Engineer: The target is a MarR family transcriptional regulator from Bacillota, possibly just one domain of it.

Its sequence is: MNFHDPNSLQHIFAQVIRLYHQRTQGLLDKVGVYPGQPFLLFALVHMNGQSQKDLAEKLNIKASTIATMVKRMEKVGLIERRQDPVDQRVSRVYITEEGKKVCEEVMKIKETISQETFCNFTEEEQLLLRRLLMQVHENLKNACRNT

The starting minibinder is: DDDDDEEEADYYIRRIVRAINEVGDVEKEAKEKGLSDDEIEKLVRKAEQKVFDFFLFFLFFFDSKESIYGSFLNFMNR

Structure prediction before any mutation:
Amino acid sequence: MNFHDPNSLQHIFAQVIRLYHQRTQGLLDKVGVYPGQPFLLFALVHMNGQSQKDLAEKLNIKASTIATMVKRMEKVGLIERRQDPVDQRVSRVYITEEGKKVCEEVMKIKETISQETFCNFTEEEQLLLRRLLMQVHENLKNACRNT
Amino acid sequence: DDDDDEEEADYYIRRIVRAINEVGDVEKEAKEKGLSDDEIEKLVRKAEQKVFDFFLFFLFFFDSKESIYGSFLNFMNR
């Protein structure tokens, strides 16, 4: 029996990507949000109280899409809308405490998946792995520029 | 260097934004066709897969929440 992995690096890399994707999806499913929702919540952490119009413009998201996202997220308590005290036609978007909890839970996913994926290595092995993966990333980045 | 990191962060955010807009287009079209709420939810969830793919890479790019939030601030203040 061949004790060397008969699979190419490309095959192993594809399997790692698939399993990492599958595990992260499972963890995000437990948080109970769509992937676009944490994206908007992250933006609001530092730009709370922006008008819905300004949020759309700054994120380069279509106004109709932002409107749908905001309505849905308000319904489940992740954000709230308040009328601007000066111009009642302006709707301002605020992250709620529940929305901040979702941000924290998504950040815990990073911690969880990192610990699960990179356990059972020495620190030196992790540094080497990081360096090797950075070279793979740079190689692919350069190849994509040539298209 | 720091310029390359900012460019890379901007790349992921732009891809996520593009995918989010595409989900919005899918949802809008489904509503215009008069699909049920359950059918719309299925289509949106399927379209969200691309958002998830880029969001996953974005999360992996950064080591810390400070870097993640910093990238949003830089993107929104351009």

Where does the binder sit?

Analyst: On a mostly helical site. Target P35, P38, F39, F42 and A43 form a hydrophobic stretch, and the site also includes polar residues such as H21, K62 and K110. All structures and binding effects here are computed, with a model scoring the interface, and none is measured.

Engineer: The first step changes the binder by N21->D + L56->A. N21 hydrogen-bonds to the backbone of target N60 and K62, and L56 rests on target T24. What happens?

Analyst: It is predicted to bind worse, so the start remains the running best. D21 keeps the bond to target K62 but trades target N60 for T65. A56 still touches target T24, and its backbone bonds to target Y20. Aspartate lacks asparagine's donor group and alanine buries less surface, so either could be responsible.

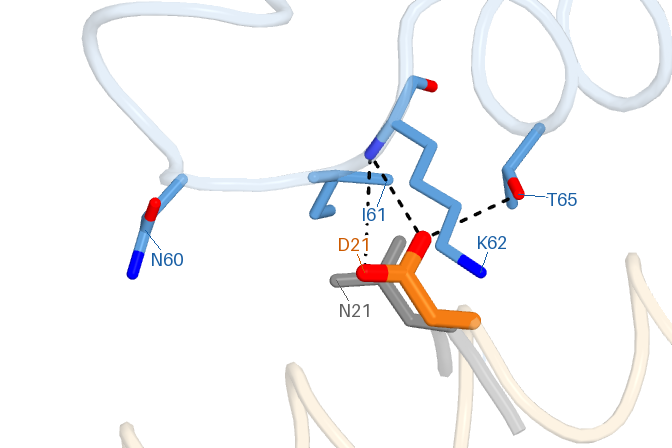
Binder N21->D beside target N60, I61, K62 and T65, with the old side chain gray, the new one orange and target residues blue. The close-ups each come from a single predicted structure, whose polar contacts are dashed; only those that persist from model to model count as bonds in the text.

Engineer: What about D3->E + K46->E + I68->V? Only I68 has steady contacts, with target F42, M107 and K110.

Analyst: The score is about level, and the changes are dropped. Of those three, V68 reaches only target F42, while binder L59 shifts its packing from target K110 to M107. A smaller hydrophobic residue seems tolerable here.

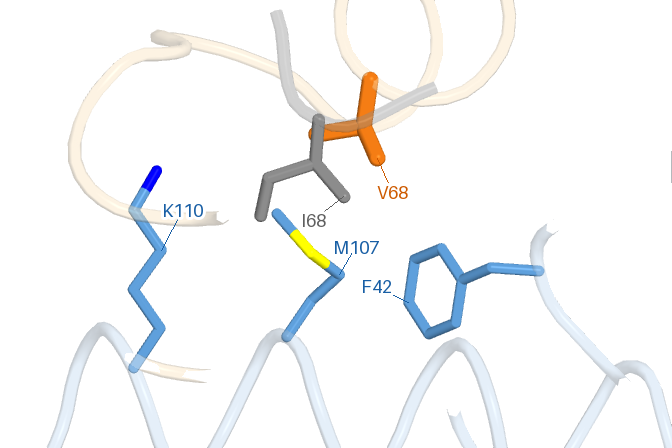
Binder I68->V with target F42, M107 and K110.

Engineer: And E8->K + F55->M? E8 grazes target H137, while F55 lies against target P38, F39, F42 and V106.

Analyst: Predicted binding is much the same, so the start stays. K8 has no lasting contact, and M55 retains target F39 and F42. Flexible, nonpolar methionine may cover enough of those rings to substitute.

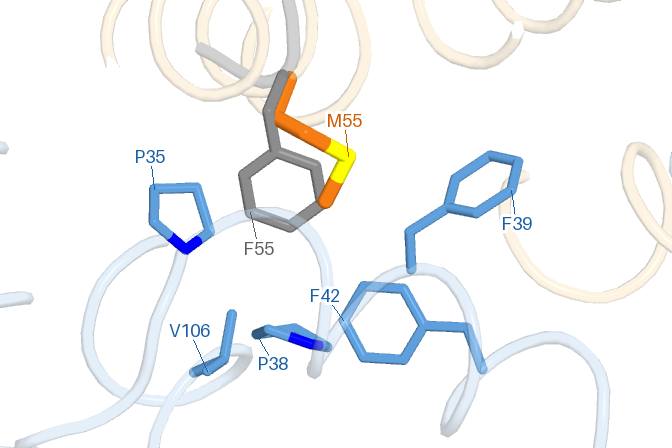
Binder F55->M among target P35, P38, F39, F42 and V106.

Engineer: Next is V51->F + Y69->W + M76->L. V51 touches target P35; Y69 meets target F42, V45, H46 and M107; M76 spans target A43, M47, K58 and L59.

Analyst: That design is far inferior by the score and is set aside. F51 adds target G36, but W69 keeps only target F42 and H46, and L76 only target A43 and M47. Binder I68 loses packing too. The new shapes may seat the third helix poorly, though no single change can be blamed.

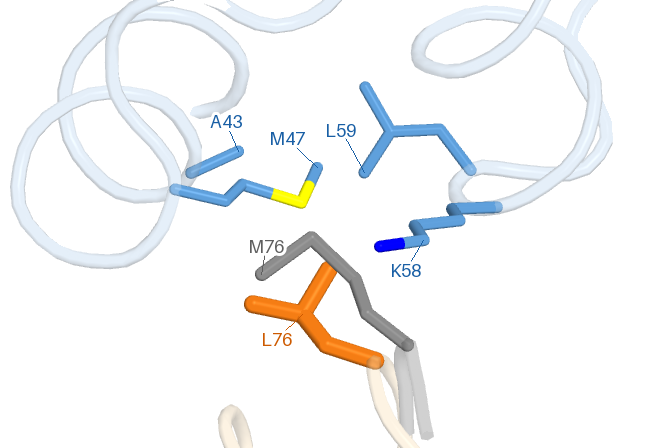
Binder M76->L with target A43, M47, K58 and L59.

Engineer: How does E48->L + F72->Y + F75->L fare? E48 lies on target Y34 and P35 and bonds to the target G36 backbone. F72 contacts target F39, F42 and A43, and F75 contacts target L59.

Analyst: By the model, it is much less likely to bind than the start. L48 loses the hydrogen bond, and L75 only brushes target K58 and L59. Y72 keeps its packing and bonds to the target F39 backbone. That bond may not repay the cost of burying a hydroxyl, or the other losses may dominate.

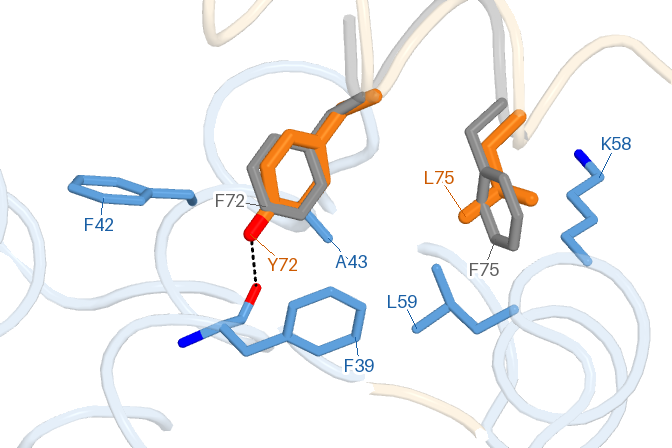
Binder F72->Y + F75->L near target F39, F42, A43, K58 and L59.

Engineer: Take V17->A + F60->N. V17 touches target F39, L59, N60 and I61, and F60 sits against target Y20 and I113.

Analyst: This is predicted to bind better and becomes the running best. A17 touches just target I61, binder N60 hydrogen-bonds to target Y20, and binder F72 gains target L59. Alanine may ease crowding, or the amide may suit the tyrosine, but this step cannot separate the two.

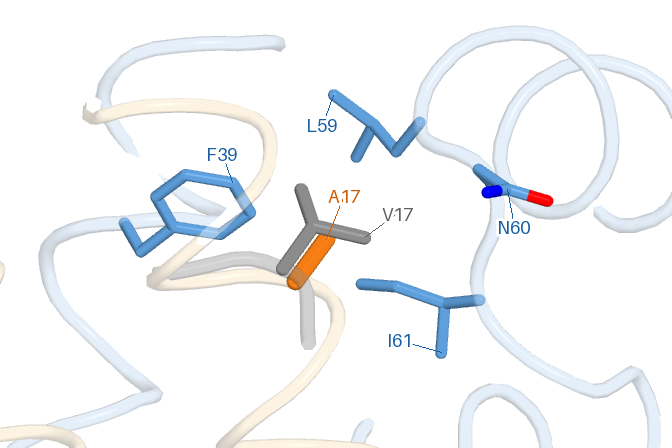
Binder V17->A with target F39, L59, N60 and I61.

Engineer: On that design, what of A17->G + D53->N + I68->F? A17 contacts target I61, D53 bonds to target H21, and I68 meets target F42, M107 and K110.

Analyst: It is inferior by the score and is not kept. G17 hardly reaches the target, N53 touches target H21 without the bond, and F68 loses target K110. Glycine could destabilize the first helix, and the ring at 68 could disturb its neighbors, as binder L59 and Y69 also lose contacts.

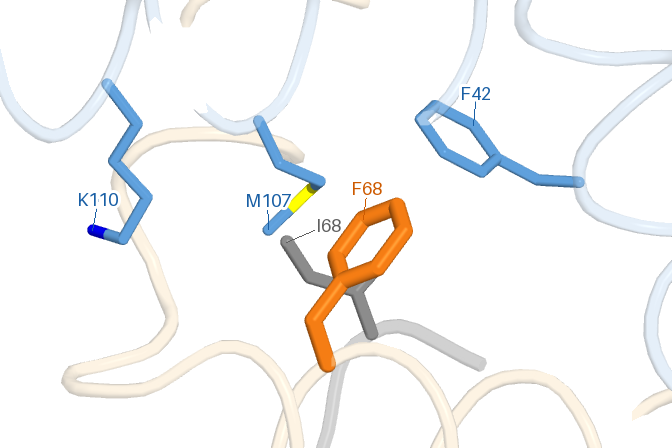
Binder I68->F beside target F42, M107 and K110.

Engineer: And F52->R + D53->Y? F52 covers target H21, Q25, L28 and P35, next to D53's bond with target H21.

Analyst: The model finds it about as likely to bind, leaving the running best unchanged. R52 keeps most of the packing and forms a salt bridge with target D29, while Y53 leans on target H21. The gains may offset the hydrogen bonds lost from binder D53 and Q49.

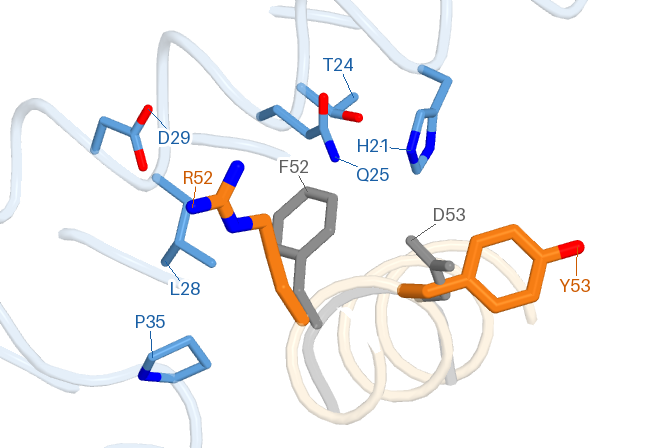
Binder F52->R + D53->Y with target H21, Q25, L28, D29 and P35.

Engineer: Now D4->E + G70->Q + F72->I. D4 skims target K141 and R145, G70 has no steady partner, and F72 rests on target F39, F42, A43 and L59.

Analyst: The result is superior by the score, and all three changes carry forward. E4 forms a salt bridge with target K141, plausibly through its longer reach. Q70 stays off the interface. I72 retains target F39, F42 and A43, and binder E66 gains a bond to target H46. A compact residue at 72 may help the helix settle, though the credit belongs to the set.

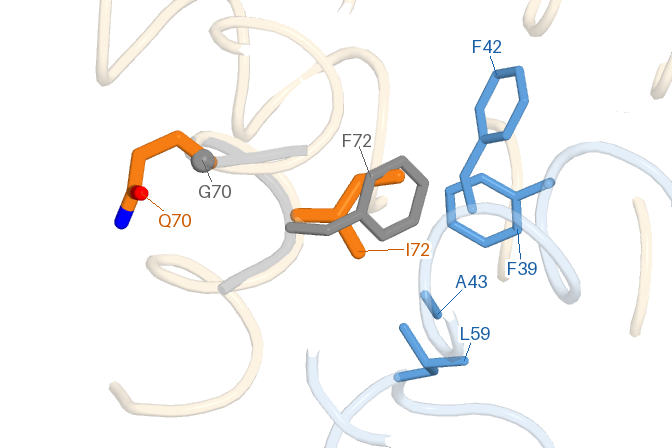
Binder F72->I + G70->Q with target F39, F42, A43 and L59.

Engineer: What follows from F52->W + K65->A + I72->L? F52 and I72 sit as described, while K65 touches target M107 and pairs with target E104.

Analyst: Little change in predicted binding, so none is adopted. W52 moves toward target Y34 and P38, A65 loses the salt bridge, and L72 keeps isoleucine's partners. Leucine appears acceptable there, and that bridge looks dispensable.

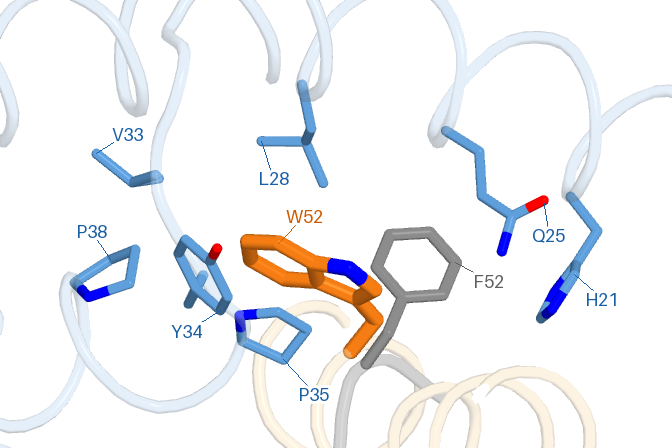
Binder F52->W among target H21, Q25, L28, Y34, P35 and P38.

Engineer: Consider N21->Y + I72->S. N21 bonds to the backbone of target N60 and K62, and I72 covers target F39, F42 and A43.

Analyst: It is predicted to bind far worse and is discarded. The model cannot place the binder reliably, so there are no new contacts to interpret. Putting a bulky ring at a backbone-bonding position while removing hydrophobic packing is a plausible cause.

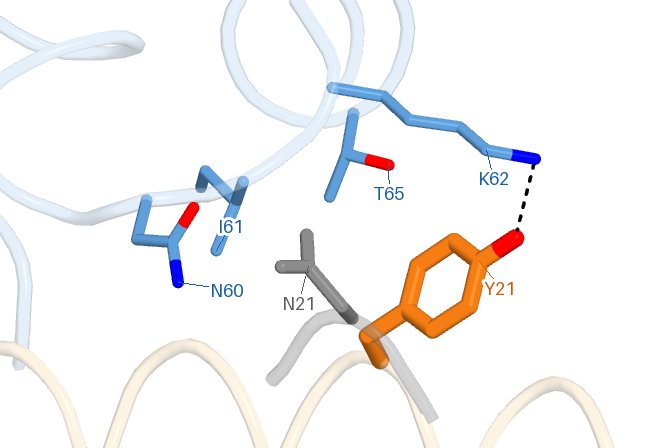
Binder N21->Y with target N60, I61, K62 and T65.

Engineer: How about I20->L + F55->Y + N60->F? I20 touches target G36, F39, I61 and M69; F55 meets target P38, F39, F42 and V106; binder N60 bonds to target Y20.

Analyst: By the score, it is far inferior to the running best. L20 loses target G36 and I61, and Y55 loses target V106. F60 gives up the bond but spreads over target Y20, T24, K110 and I113. Altered branching at 20, or a hydroxyl in the nonpolar surroundings of 55, could be costly.

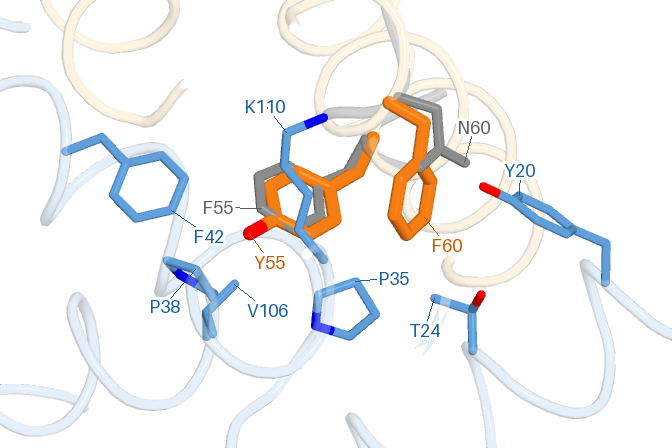
Binder F55->Y + N60->F near target Y20, T24, P38, F42, V106 and K110.

Engineer: Then I16->A + I68->E + M76->F? I16 contacts target F39; I68, target F42, M107 and K110; M76, target A43, M47, K58 and L59.

Analyst: Binding is much less likely, by the model, and the running best stands. A16 still touches target F39. E68 pairs with target K110 but leaves target F42, and F76 reaches only target A43 and H46. A salt bridge may be poor compensation for hydrophobic packing, and a rigid ring may not follow the surface as methionine does.

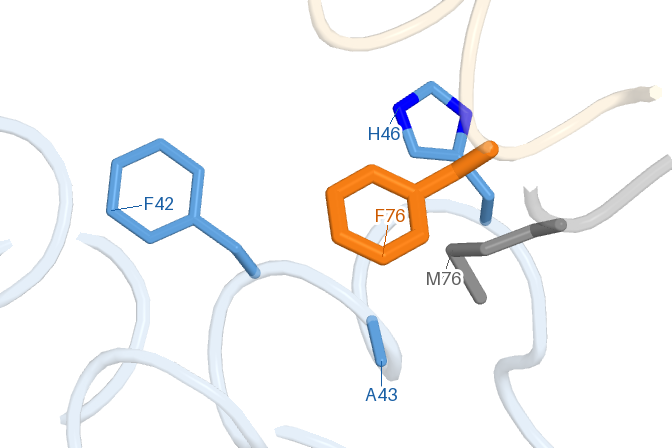
Binder M76->F with target F42, A43 and H46, the old binder overlaid on the new pose.

Engineer: What does F52->W + N60->F do? F52 lies on target H21, Q25, L28 and P35, and binder N60 bonds to target Y20.

Analyst: It roughly ties by the score and is not retained. W52 covers target L28, V33, Y34, P35 and P38, and F60 again exchanges the bond for broader packing. This suggests asparagine at 60 is not essential, and that the large drop with I20->L + F55->Y + N60->F owes more to the first two changes.

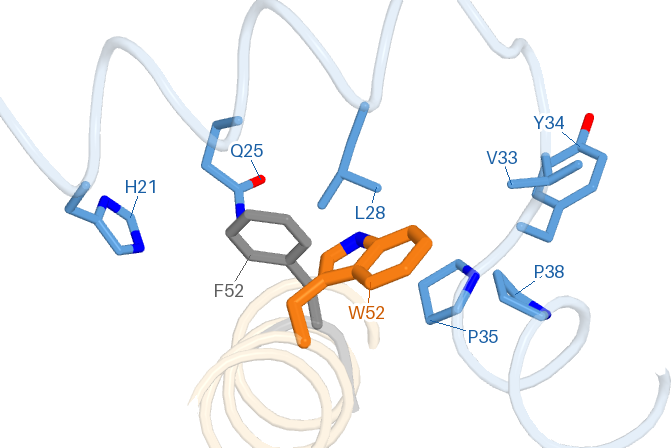
Binder F52->W beside target H21, Q25, L28, V33, Y34, P35 and P38.

Engineer: And Y69->E + I72->S? Y69 meets target F42, V45, H46 and M107, and I72 meets target F39, F42 and A43.

Analyst: The pair is predicted to bind worse and is left behind. E69 touches only target V45, and S72 has no stable contact. Both leave target F42, so lost hydrophobic burial is the likely cost.

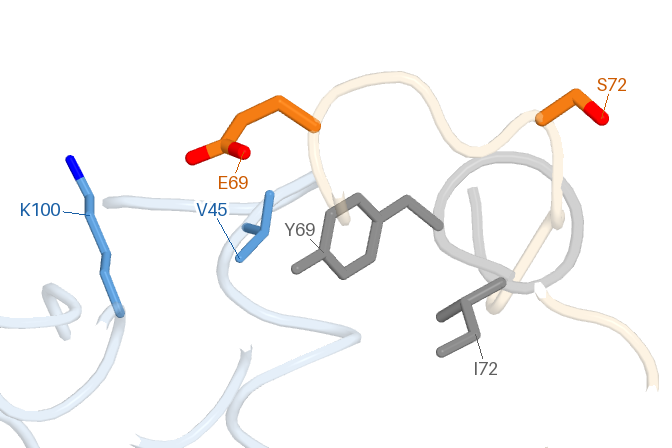
Binder Y69->E + I72->S with target V45 and K100, the old binder overlaid on the new pose.

Engineer: What about Q49->K + K50->A? Q49 hydrogen-bonds to target Q25, and K50 has no regular partner.

Analyst: Predicted binding is about unchanged, so the running best stays. Neither new residue holds a target contact, which suggests the bond to target Q25 contributes little.

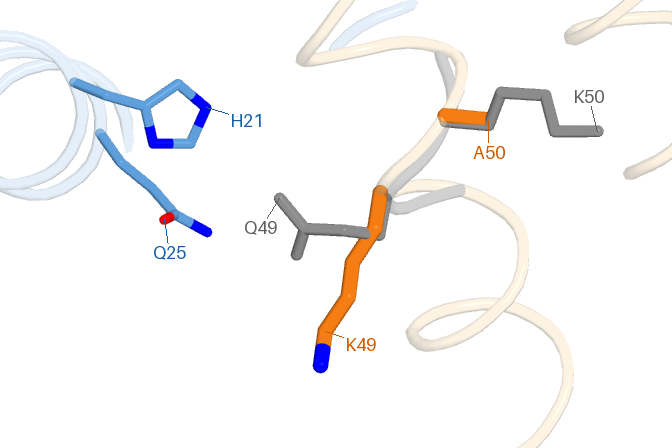
Binder Q49->K + K50->A near target H21 and Q25.

Engineer: Which design is best overall?

Analyst: The one carrying D4->E + V17->A + F60->N + G70->Q + F72->I. It is predicted to bind better than the start, with a confidently modelled interface.

Its sequence is: DDDEDEEEADYYIRRIARAINEVGDVEKEAKEKGLSDDEIEKLVRKAEQKVFDFFLFFLNFFDSKESIYQSILNFMNR

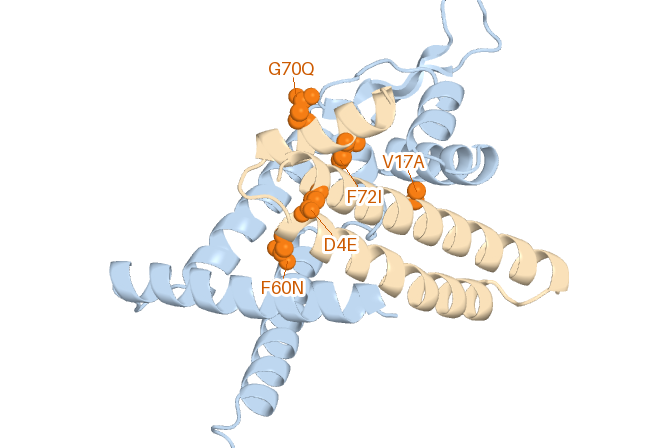
The whole final complex, with the target pale blue, the binder pale orange and side chains that differ from the start as orange spheres.

Engineer: What does this target want from a binder?

Analyst: The predictions favor well-fitted nonpolar cover around target F39 and F42, from binder I13, I16, I20, F55, I68, Y69 and I72, with M76 extending toward target L59. Since the changes come in groups, each preference is an inference. Binder position 72 suits isoleucine or leucine, 55 phenylalanine or methionine, and 68 isoleucine or valine.

Around that core, they favor alanine at 17, asparagine at 21 to bond with the target backbone, and glutamate at 4 to reach target K141. Binder positions 49, 52, 60 and 65 look permissive. They disfavor designs with serine or tyrosine at 72, glutamate at 68 or 69, tyrosine at 55 or glycine at 17, and those that replace N21 or reshape I20, Y69 or M76, even with another hydrophobic side chain.